Mutating an antibody Fv against dihydroorotate dehydrogenase

The target is dihydroorotate dehydrogenase: MVEYEYQQLYLPRGMSRNAVRQLLTAHAEYGHWELVRLRLYADGSRRVWLRRKIIRVKRTLQANRV

The starting Fv has a heavy chain (HC) and a light chain (LC), each numbered sequentially: VH: EVQLVESGGGLVQPGGSLRLSCAASGYTFKLYTINWVRQAPGKGLEWVGRIYPFYGFTQYSGKFKGRFTISADTSKNTAYLQMNSLRAEDTAVYYCARASPFDDRRTDVWGQGTLVTVSS VL: DIQMTQSPSSLSASVGDRVTITCRSSQSVTYKDGTNFLEWYQQKPGKAPKLLIYKASTLQSGVPSRFSGSGSGTDFTLTISSLQPEDFATYYCFQNNIYTSTFGQGTKVEIK

The two are predicted to dock like this:
């Protein structure tokens, strides 16, 4: 069973399409976020919906030390 | 751990220039905004401007546009505030603060500030 | 720029009191999707500000539940339900829209 968490970005006007694409690529690379939806408003601002898989890791009963 | 450290403050004469630095660590610098905020002695907080370091986009309070310039060097994880034509009323502690790129846009980490004193 | 006006500028209160601080903006701080980009900060002398509330009403992690925020559009309120000794500080509202941002002038909360 795959679970997702969701997040949104609010991007100001003045970002080029290429800048937005590169930013989304960076969020995928560094945060494992994938694009769900993008909306461009009349004022040039954008709202972006992202999701990523929730990875459940088996825990030992022993506390970890740094 | 996430840290921001301001530097570059000091004493400067009216009309002079000064560049402040905000060194960031412990997170992916280019994906978060950096805000500059100042506080004159005994006064309230004042937003100066912000930068989106990934693509260099800047926004300023109308009060400071033209005299102050914000920039960032993502290879050094550092944001800068260039201040020109300084006046006595620019005397303040200058903070940098990062803000979330996500829908909360919260400003969650602050530096400890650097003092700029403008006097003759 | 959007102007932010806080009321009162200062107040004196006792431990256990309910404290209410208001913040009014010259223009709506509500984004097109209904989100209120309004934050509240606490600041003690010699320290950087500490975030209490974001998106008008969401409590920052680690902030005691006696702090709450409400409001929309142009009128916002920070409430401390039962004032504690560590709450004596100056409080700021902050509009943080995607264009520019503005602090209120601050409200100093003092021990009576």
């Amino acid at each position: 069973m795959v679970e997702y968490e969701y997040q949104q970005l609010y991007l100001p006007r003045g970002m080029s399409r290429n800048a937005v694409r590169q930013l989304l690529t960076a969020h995928a690379e560094y945060g494992h976020w994938e694009l769900v939806r993008l909306r461009l408003y009349a004022d040039g601002s954008r709202r972006v919906w992202l999701r990523r898989k929730i990875i459940r890791v088996k825990r030992t009963l022993q506390a970890n030390r740094v | 751990e996430v840290q921001l450290v301001e530097s570059g403050g000091g004493l400067v004469q009216p009309g002079g220039s000064l560049r402040l630095s905000c060194a960031a660590s412990g997170y992916t610098f280019k994906l978060y905004t950096i805000n500059w905020v100042r506080q004159a002695p005994g006064k309230g907080l004042e937003w100066v401007g912000r930068i989106y370091p990934f693509y260099g986009f800047t926004q300023y309070s109308g009060k400071f546009k033209g005299r102050f310039t914000i920039s960032a060097d993502t290879s050094k994880n550092t944001a800068y505030l260039q201040m020109n034509s300084l006046r006595a009323e620019d005397t303040a502690v200058y903070y940098c603060a990062r803000a979330s790129p996500f829908d909360d846009r919260r400003t969650d980490v602050w530096g400890q500030g650097t003092l700029v004193t403008v006097s003759s | 720029d959007i102007q932010m006006t806080q009321s009162p500028s200062s107040l004196s209160a006792s431990v256990g009191d309910r404290v209410t601080i208001t913040c009014r903006s010259s223009q709506s701080v509500t984004y097109k999707d209904g989100t209120n980009f309004l934050e509240w900060y606490q600041q003690k002398p010699g320290k950087a500000p500490k975030l209490l509330i974001y998106k008008a009403s969401t409590l920052q992690s680690g902030v005691p539940s006696r702090f709450s925020g409400s409001g929309s559009g142009t009128d916002f309120t920070l409430t401390i339900s039962s004032l504690q000794p560590e709450d004596f500080a100056t409080y700021y509202c902050f509009q943080n829209n995607i264009y520019t941002s503005t602090f209120g002038q601050g409200t100093k909360v003092e021990i009576k």

All structures and binding effects here are model predictions, not experimental findings.

Round 1 makes LC Y99H in CDR-L3, where the tyrosine rests against target R13 and hydrogen-bonds to D43. Engineered into the starting design, the mutation is predicted to tighten binding. The histidine hydrogen-bonds to target R13 and touches P12, which HC Q59 now also reaches. The smaller polar ring probably fits this loop more closely. This variant becomes the parent, the best design so far, against which the next mutations are judged.

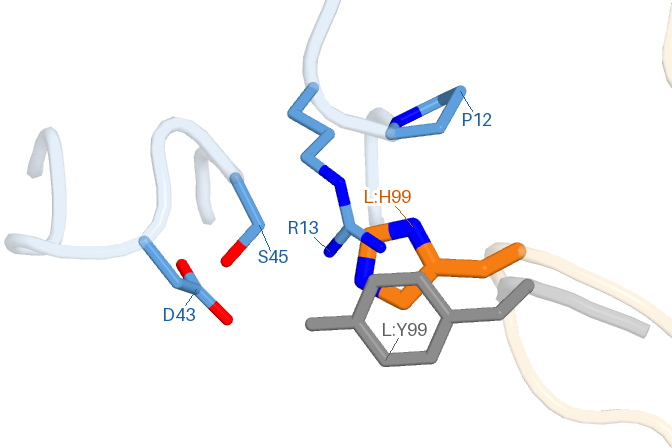
LC Y99H near target P12, R13 and D43, with the old side chain gray, the new one orange and the target blue. In every panel, a dashed line is a polar contact in that particular model; the text goes by what most predictions agree on, which may be fewer bonds.

Round 2 pairs HC L31H with LC H99Q. The CDR-H1 leucine lies on target helix residues A26 and H27, and the histidine holds P12 and R13. Given both mutations, the model expects greatly diminished binding. HC H31 shifts to target Y30, while LC Q99 stays on the loop and bonds to the R13 backbone. Losing a nonpolar contact on the helix may be costly, but the two effects cannot be separated.

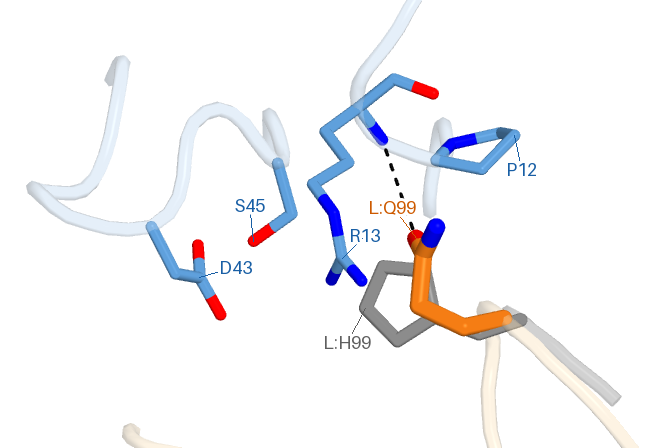
LC H99Q beside target P12 and R13.

Round 3 makes LC Y31F in CDR-L1, where the tyrosine leans on target Y10 and hydrogen-bonds to S45. According to the prediction, the variant binds about as well as the parent, which stays. Phenylalanine gives up the hydrogen bond but touches target Y10 and Y41, suggesting that ring contact can suffice here.

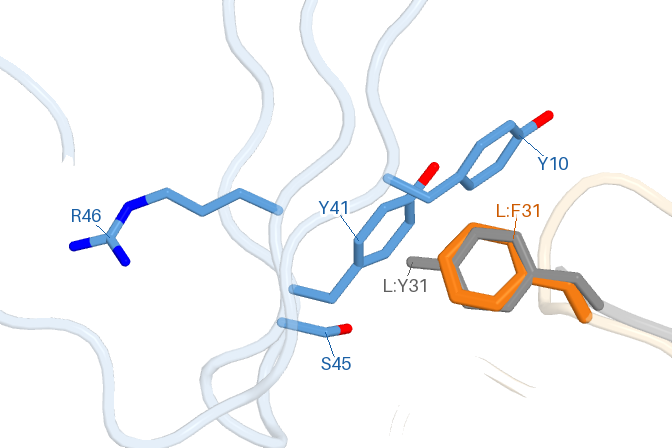
LC Y31F among target Y10, Y41 and S45.

Round 4 combines HC T28A and HC R105M, whose original side chains touch target Y30 and Y10, respectively. For this pair, the model expects binding to hold, and the parent is unchanged. The alanine has no consistent partner and the methionine only grazes Y10, while HC L31 picks up target Y30. Both original contacts appear peripheral.

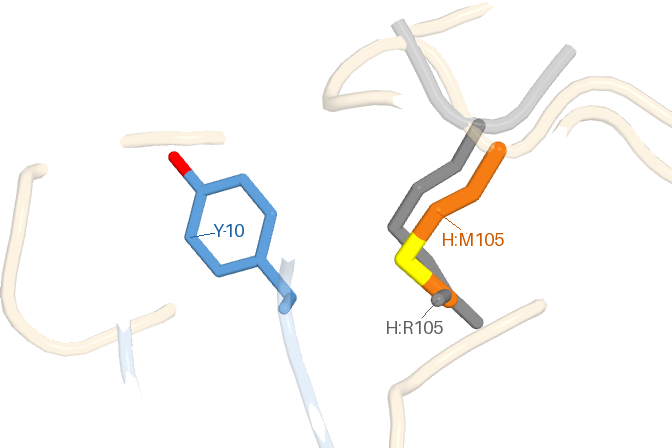
HC R105M next to target Y10.

Round 5 makes HC F54S in CDR-H2, where the phenylalanine covers target helix residues Q22, L23 and A26. Our model suggests that the mutation enhances recognition, and it is carried forward. Serine touches only L23, and HC K30 gains contact with target A26 while losing a hydrogen bond to Y30. The contacts alone do not explain the gain, though the ring may have crowded the helix.

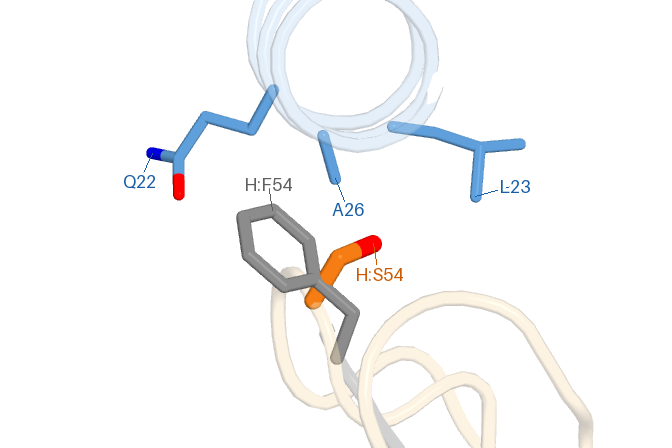
HC F54S facing target Q22, L23 and A26.

Round 6 makes LC I98T, replacing a CDR-L3 isoleucine that touches target Y10, P12 and S45. Engineered into the parent, the mutation is predicted to preserve binding, and it is not kept. Threonine retains Y10 and P12, although LC H99 slips off target P12. Both side chains are beta-branched, so similar shape may make up for the added polarity.

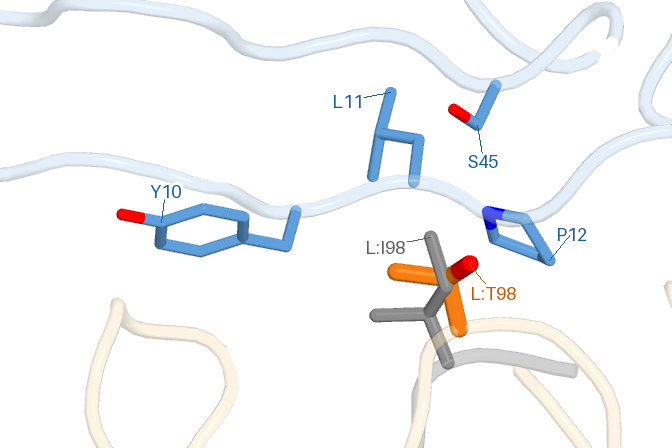
LC I98T near target Y10, P12 and S45.

Round 7 makes HC L31W, where the leucine now sits against target A26, H27 and Y30. Given this mutation, the model expects sharply diminished binding. Tryptophan reaches the same residues, but its neighbors suffer: HC T28 loses target Y30, HC K30 loses A26, and HC Y55 trades Q22 for M15. The large ring probably pushes the surrounding loops out of position.

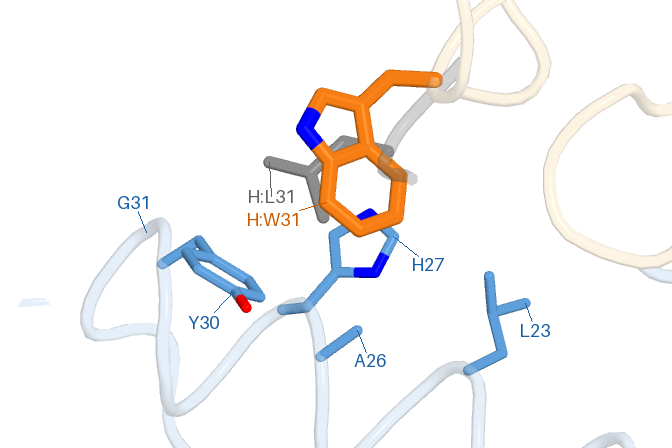
HC L31W against target A26, H27 and Y30.

Round 8 makes HC S54I, where the serine touches target L23. According to the prediction, the variant binds much like the parent, so serine stays. Isoleucine adds target A26 just as HC K30 loses it, which may amount to an even trade. The site seems to accept a compact side chain, polar or nonpolar, more readily than the original ring.

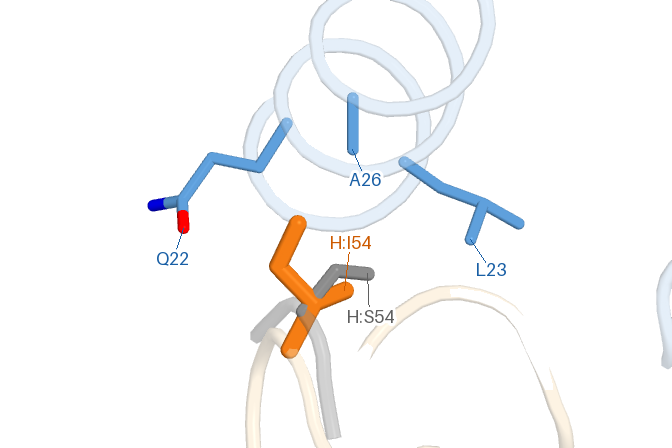
HC S54I beside target L23 and A26.

Round 9 makes LC F37Y in CDR-L1, where the phenylalanine rests on target Y10. For this mutation, the model expects binding to hold, and phenylalanine remains. Tyrosine keeps the ring contact, and its hydroxyl finds no target partner. HC D103 gains contact with target Q8, while LC D33 loses its salt bridge to R47, so that bridge may not be essential.

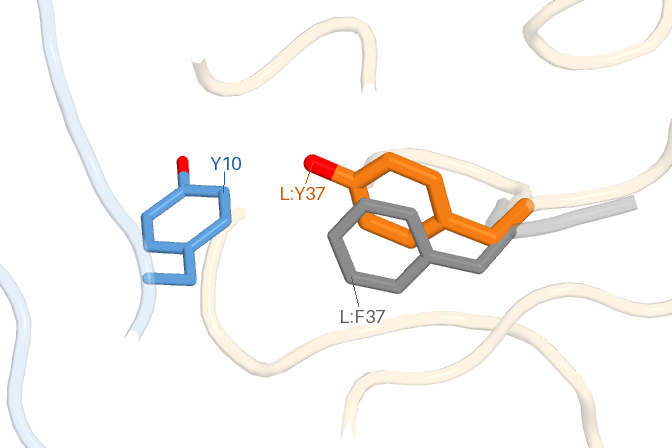
LC F37Y next to target Y10.

Round 10 makes HC S54K, again replacing the serine that meets target L23. Our model suggests that the mutation hinders recognition. Lysine leaves L23 for Q22 and A26 and forms no salt bridge. A long, charged side chain probably suits this largely nonpolar patch less well than serine or isoleucine.

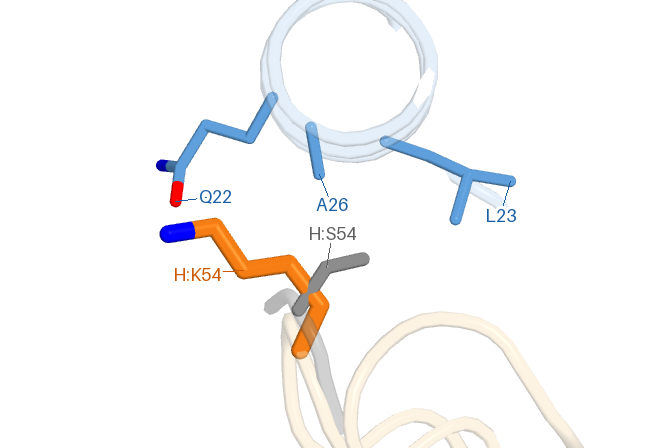
HC S54K facing target Q22, L23 and A26.

Round 11 makes HC L31Y, at the leucine spanning target A26, H27 and Y30. Engineered into the parent, the mutation is predicted to loosen binding greatly. Tyrosine keeps H27 and reaches target G31, but abandons A26 and Y30. Every ring tried here has come with a large predicted loss, suggesting that leucine follows the helix surface better than a rigid, flat side chain.

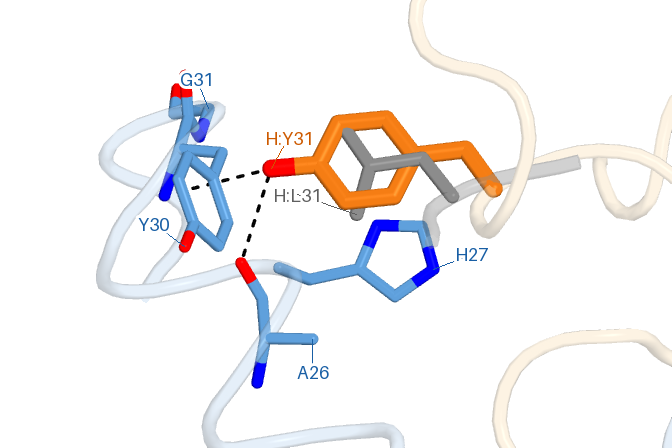
HC L31Y among target A26, H27, Y30 and G31.

Round 12 joins HC P101I with LC T35E. The CDR-H3 proline touches target H27, and the CDR-L1 threonine merely brushes Y10. Given both mutations, the model expects improved binding, and both enter the parent. Isoleucine bridges target strand residue L9 and helix residues L23 and H27. Glutamate lies against target Y10, hydrogen-bonds to it and forms a salt bridge with R47. Fuller hydrophobic contact and complementary charge are both plausible causes, and neither mutation is tested alone.

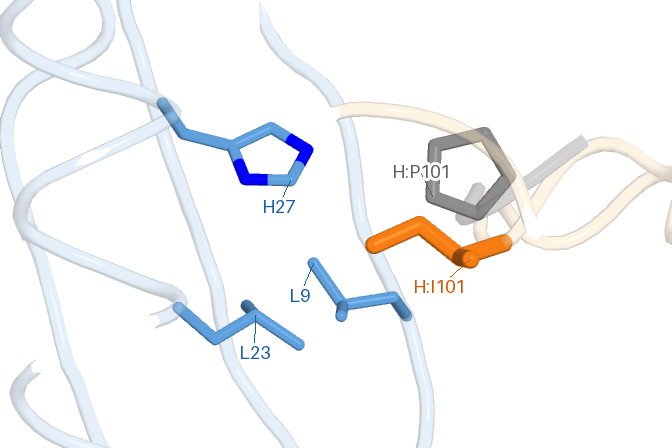
HC P101I between target L9, L23 and H27.

Round 13 makes HC F102P, replacing a CDR-H3 ring that contacts target Q7, L9, H27 and W33. According to the prediction, the variant binds worse than the parent. Proline keeps only Q7 and L9; HC I101 also loses target H27, and LC E35 loses Y10. New hydrogen bonds to the target strand's backbone evidently do not compensate, probably because proline cannot fill the space between strand and helix.

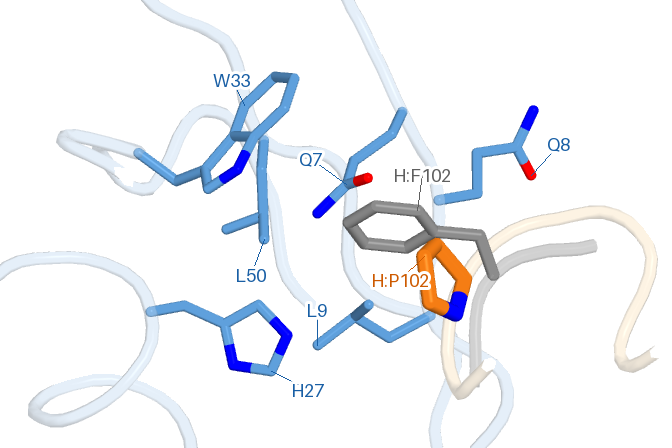
HC F102P near target Q7, L9, H27 and W33.

Round 14 combines LC E35Q and LC H99I. The glutamate engages target Y10 and R47, and the histidine touches P12 and bonds to R13. For this pair, the model expects binding to fall steeply. Neutral glutamine loses the salt bridge and hardly reaches Y10, while isoleucine, whose side chain cannot hydrogen-bond, makes no lasting contact. Either loss, or both, could account for the drop.

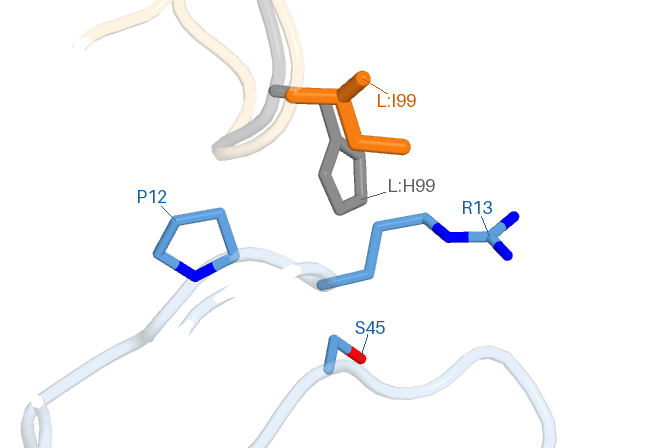
LC H99I beside target P12 and R13.

Round 15 pairs HC I101V with HC D103L. The isoleucine contacts target L9, L23 and H27, while the aspartate has a backbone hydrogen bond with Q8 and a salt bridge to R47. Our model suggests that the pair hardly affects recognition, and the parent stays. The shorter valine makes only glancing contacts. Leucine loses the salt bridge but keeps the backbone bond and lies along target Q8, L9 and Y10, perhaps offsetting those losses.

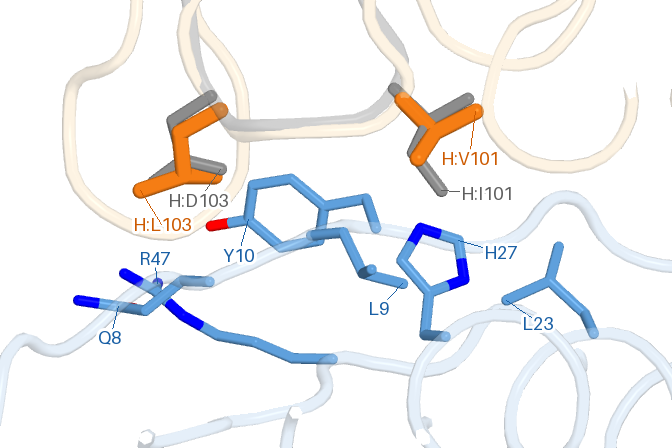
HC D103L and HC I101V with target Q8, L9, Y10, L23, H27 and R47.

Round 16 combines HC F57Y and LC D33Y. The CDR-H2 phenylalanine lies on target P12, G14 and M15, and the CDR-L1 aspartate hydrogen-bonds to Y10 and pairs with R47. Engineered into the parent, the mutations are predicted to loosen binding greatly. HC Y57 keeps those contacts and adds a bond to the target R13 backbone. LC Y33 loses the Y10 bonds and the salt bridge, bonding instead to target R39 and Y41. That rearrangement is the likelier cause, though it is not isolated.

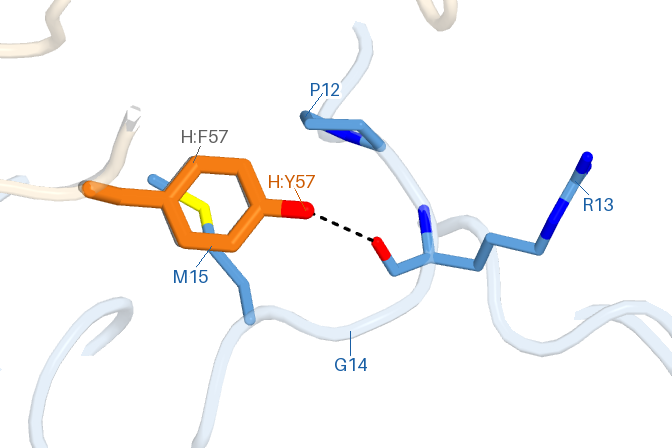
HC F57Y against target P12, R13, G14 and M15.

The best design overall comes from round 12 and carries HC F54S, HC P101I, LC T35E and LC Y99H. It is predicted to bind far better than the start, with a confidently modelled interface.

Its sequence is: VH: EVQLVESGGGLVQPGGSLRLSCAASGYTFKLYTINWVRQAPGKGLEWVGRIYPSYGFTQYSGKFKGRFTISADTSKNTAYLQMNSLRAEDTAVYYCARASIFDDRRTDVWGQGTLVTVSS VL: DIQMTQSPSSLSASVGDRVTITCRSSQSVTYKDGENFLEWYQQKPGKAPKLLIYKASTLQSGVPSRFSGSGSGTDFTLTISSLQPEDFATYYCFQNNIHTSTFGQGTKVEIK

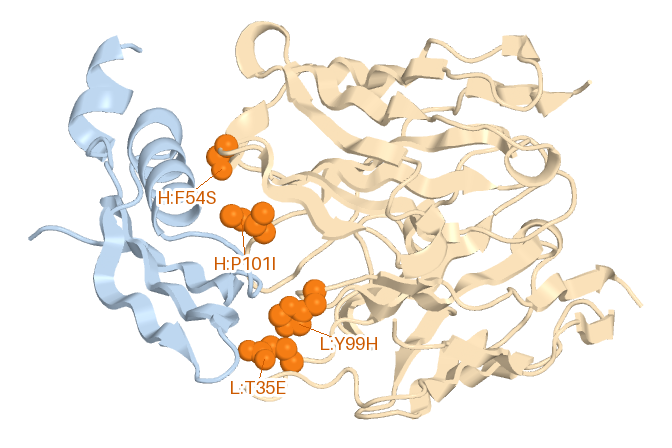
The final complex, with the target pale blue, the binder pale orange and side chains that differ from the start as orange spheres.

Against the target helix, the predictions favor leucine at HC 31 and a compact, uncharged residue such as serine or isoleucine at HC 54. Between helix and strand, they favor phenylalanine at HC 102, with isoleucine at HC 101 and a backbone bond from HC 103 to target Q8. Around target Y10 and R47, they favor rings at LC 31 and LC 37 and acidic residues at LC 33 and LC 35, although the evidence for those acids and for HC I101 comes from paired mutations. At the target's P12 and R13 loop, they favor histidine at LC 99, with HC F57 alongside. They weigh against rings at HC 31, phenylalanine or lysine at HC 54, proline at HC 102 and, less certainly, removing the acids or the LC 99 hydrogen bond.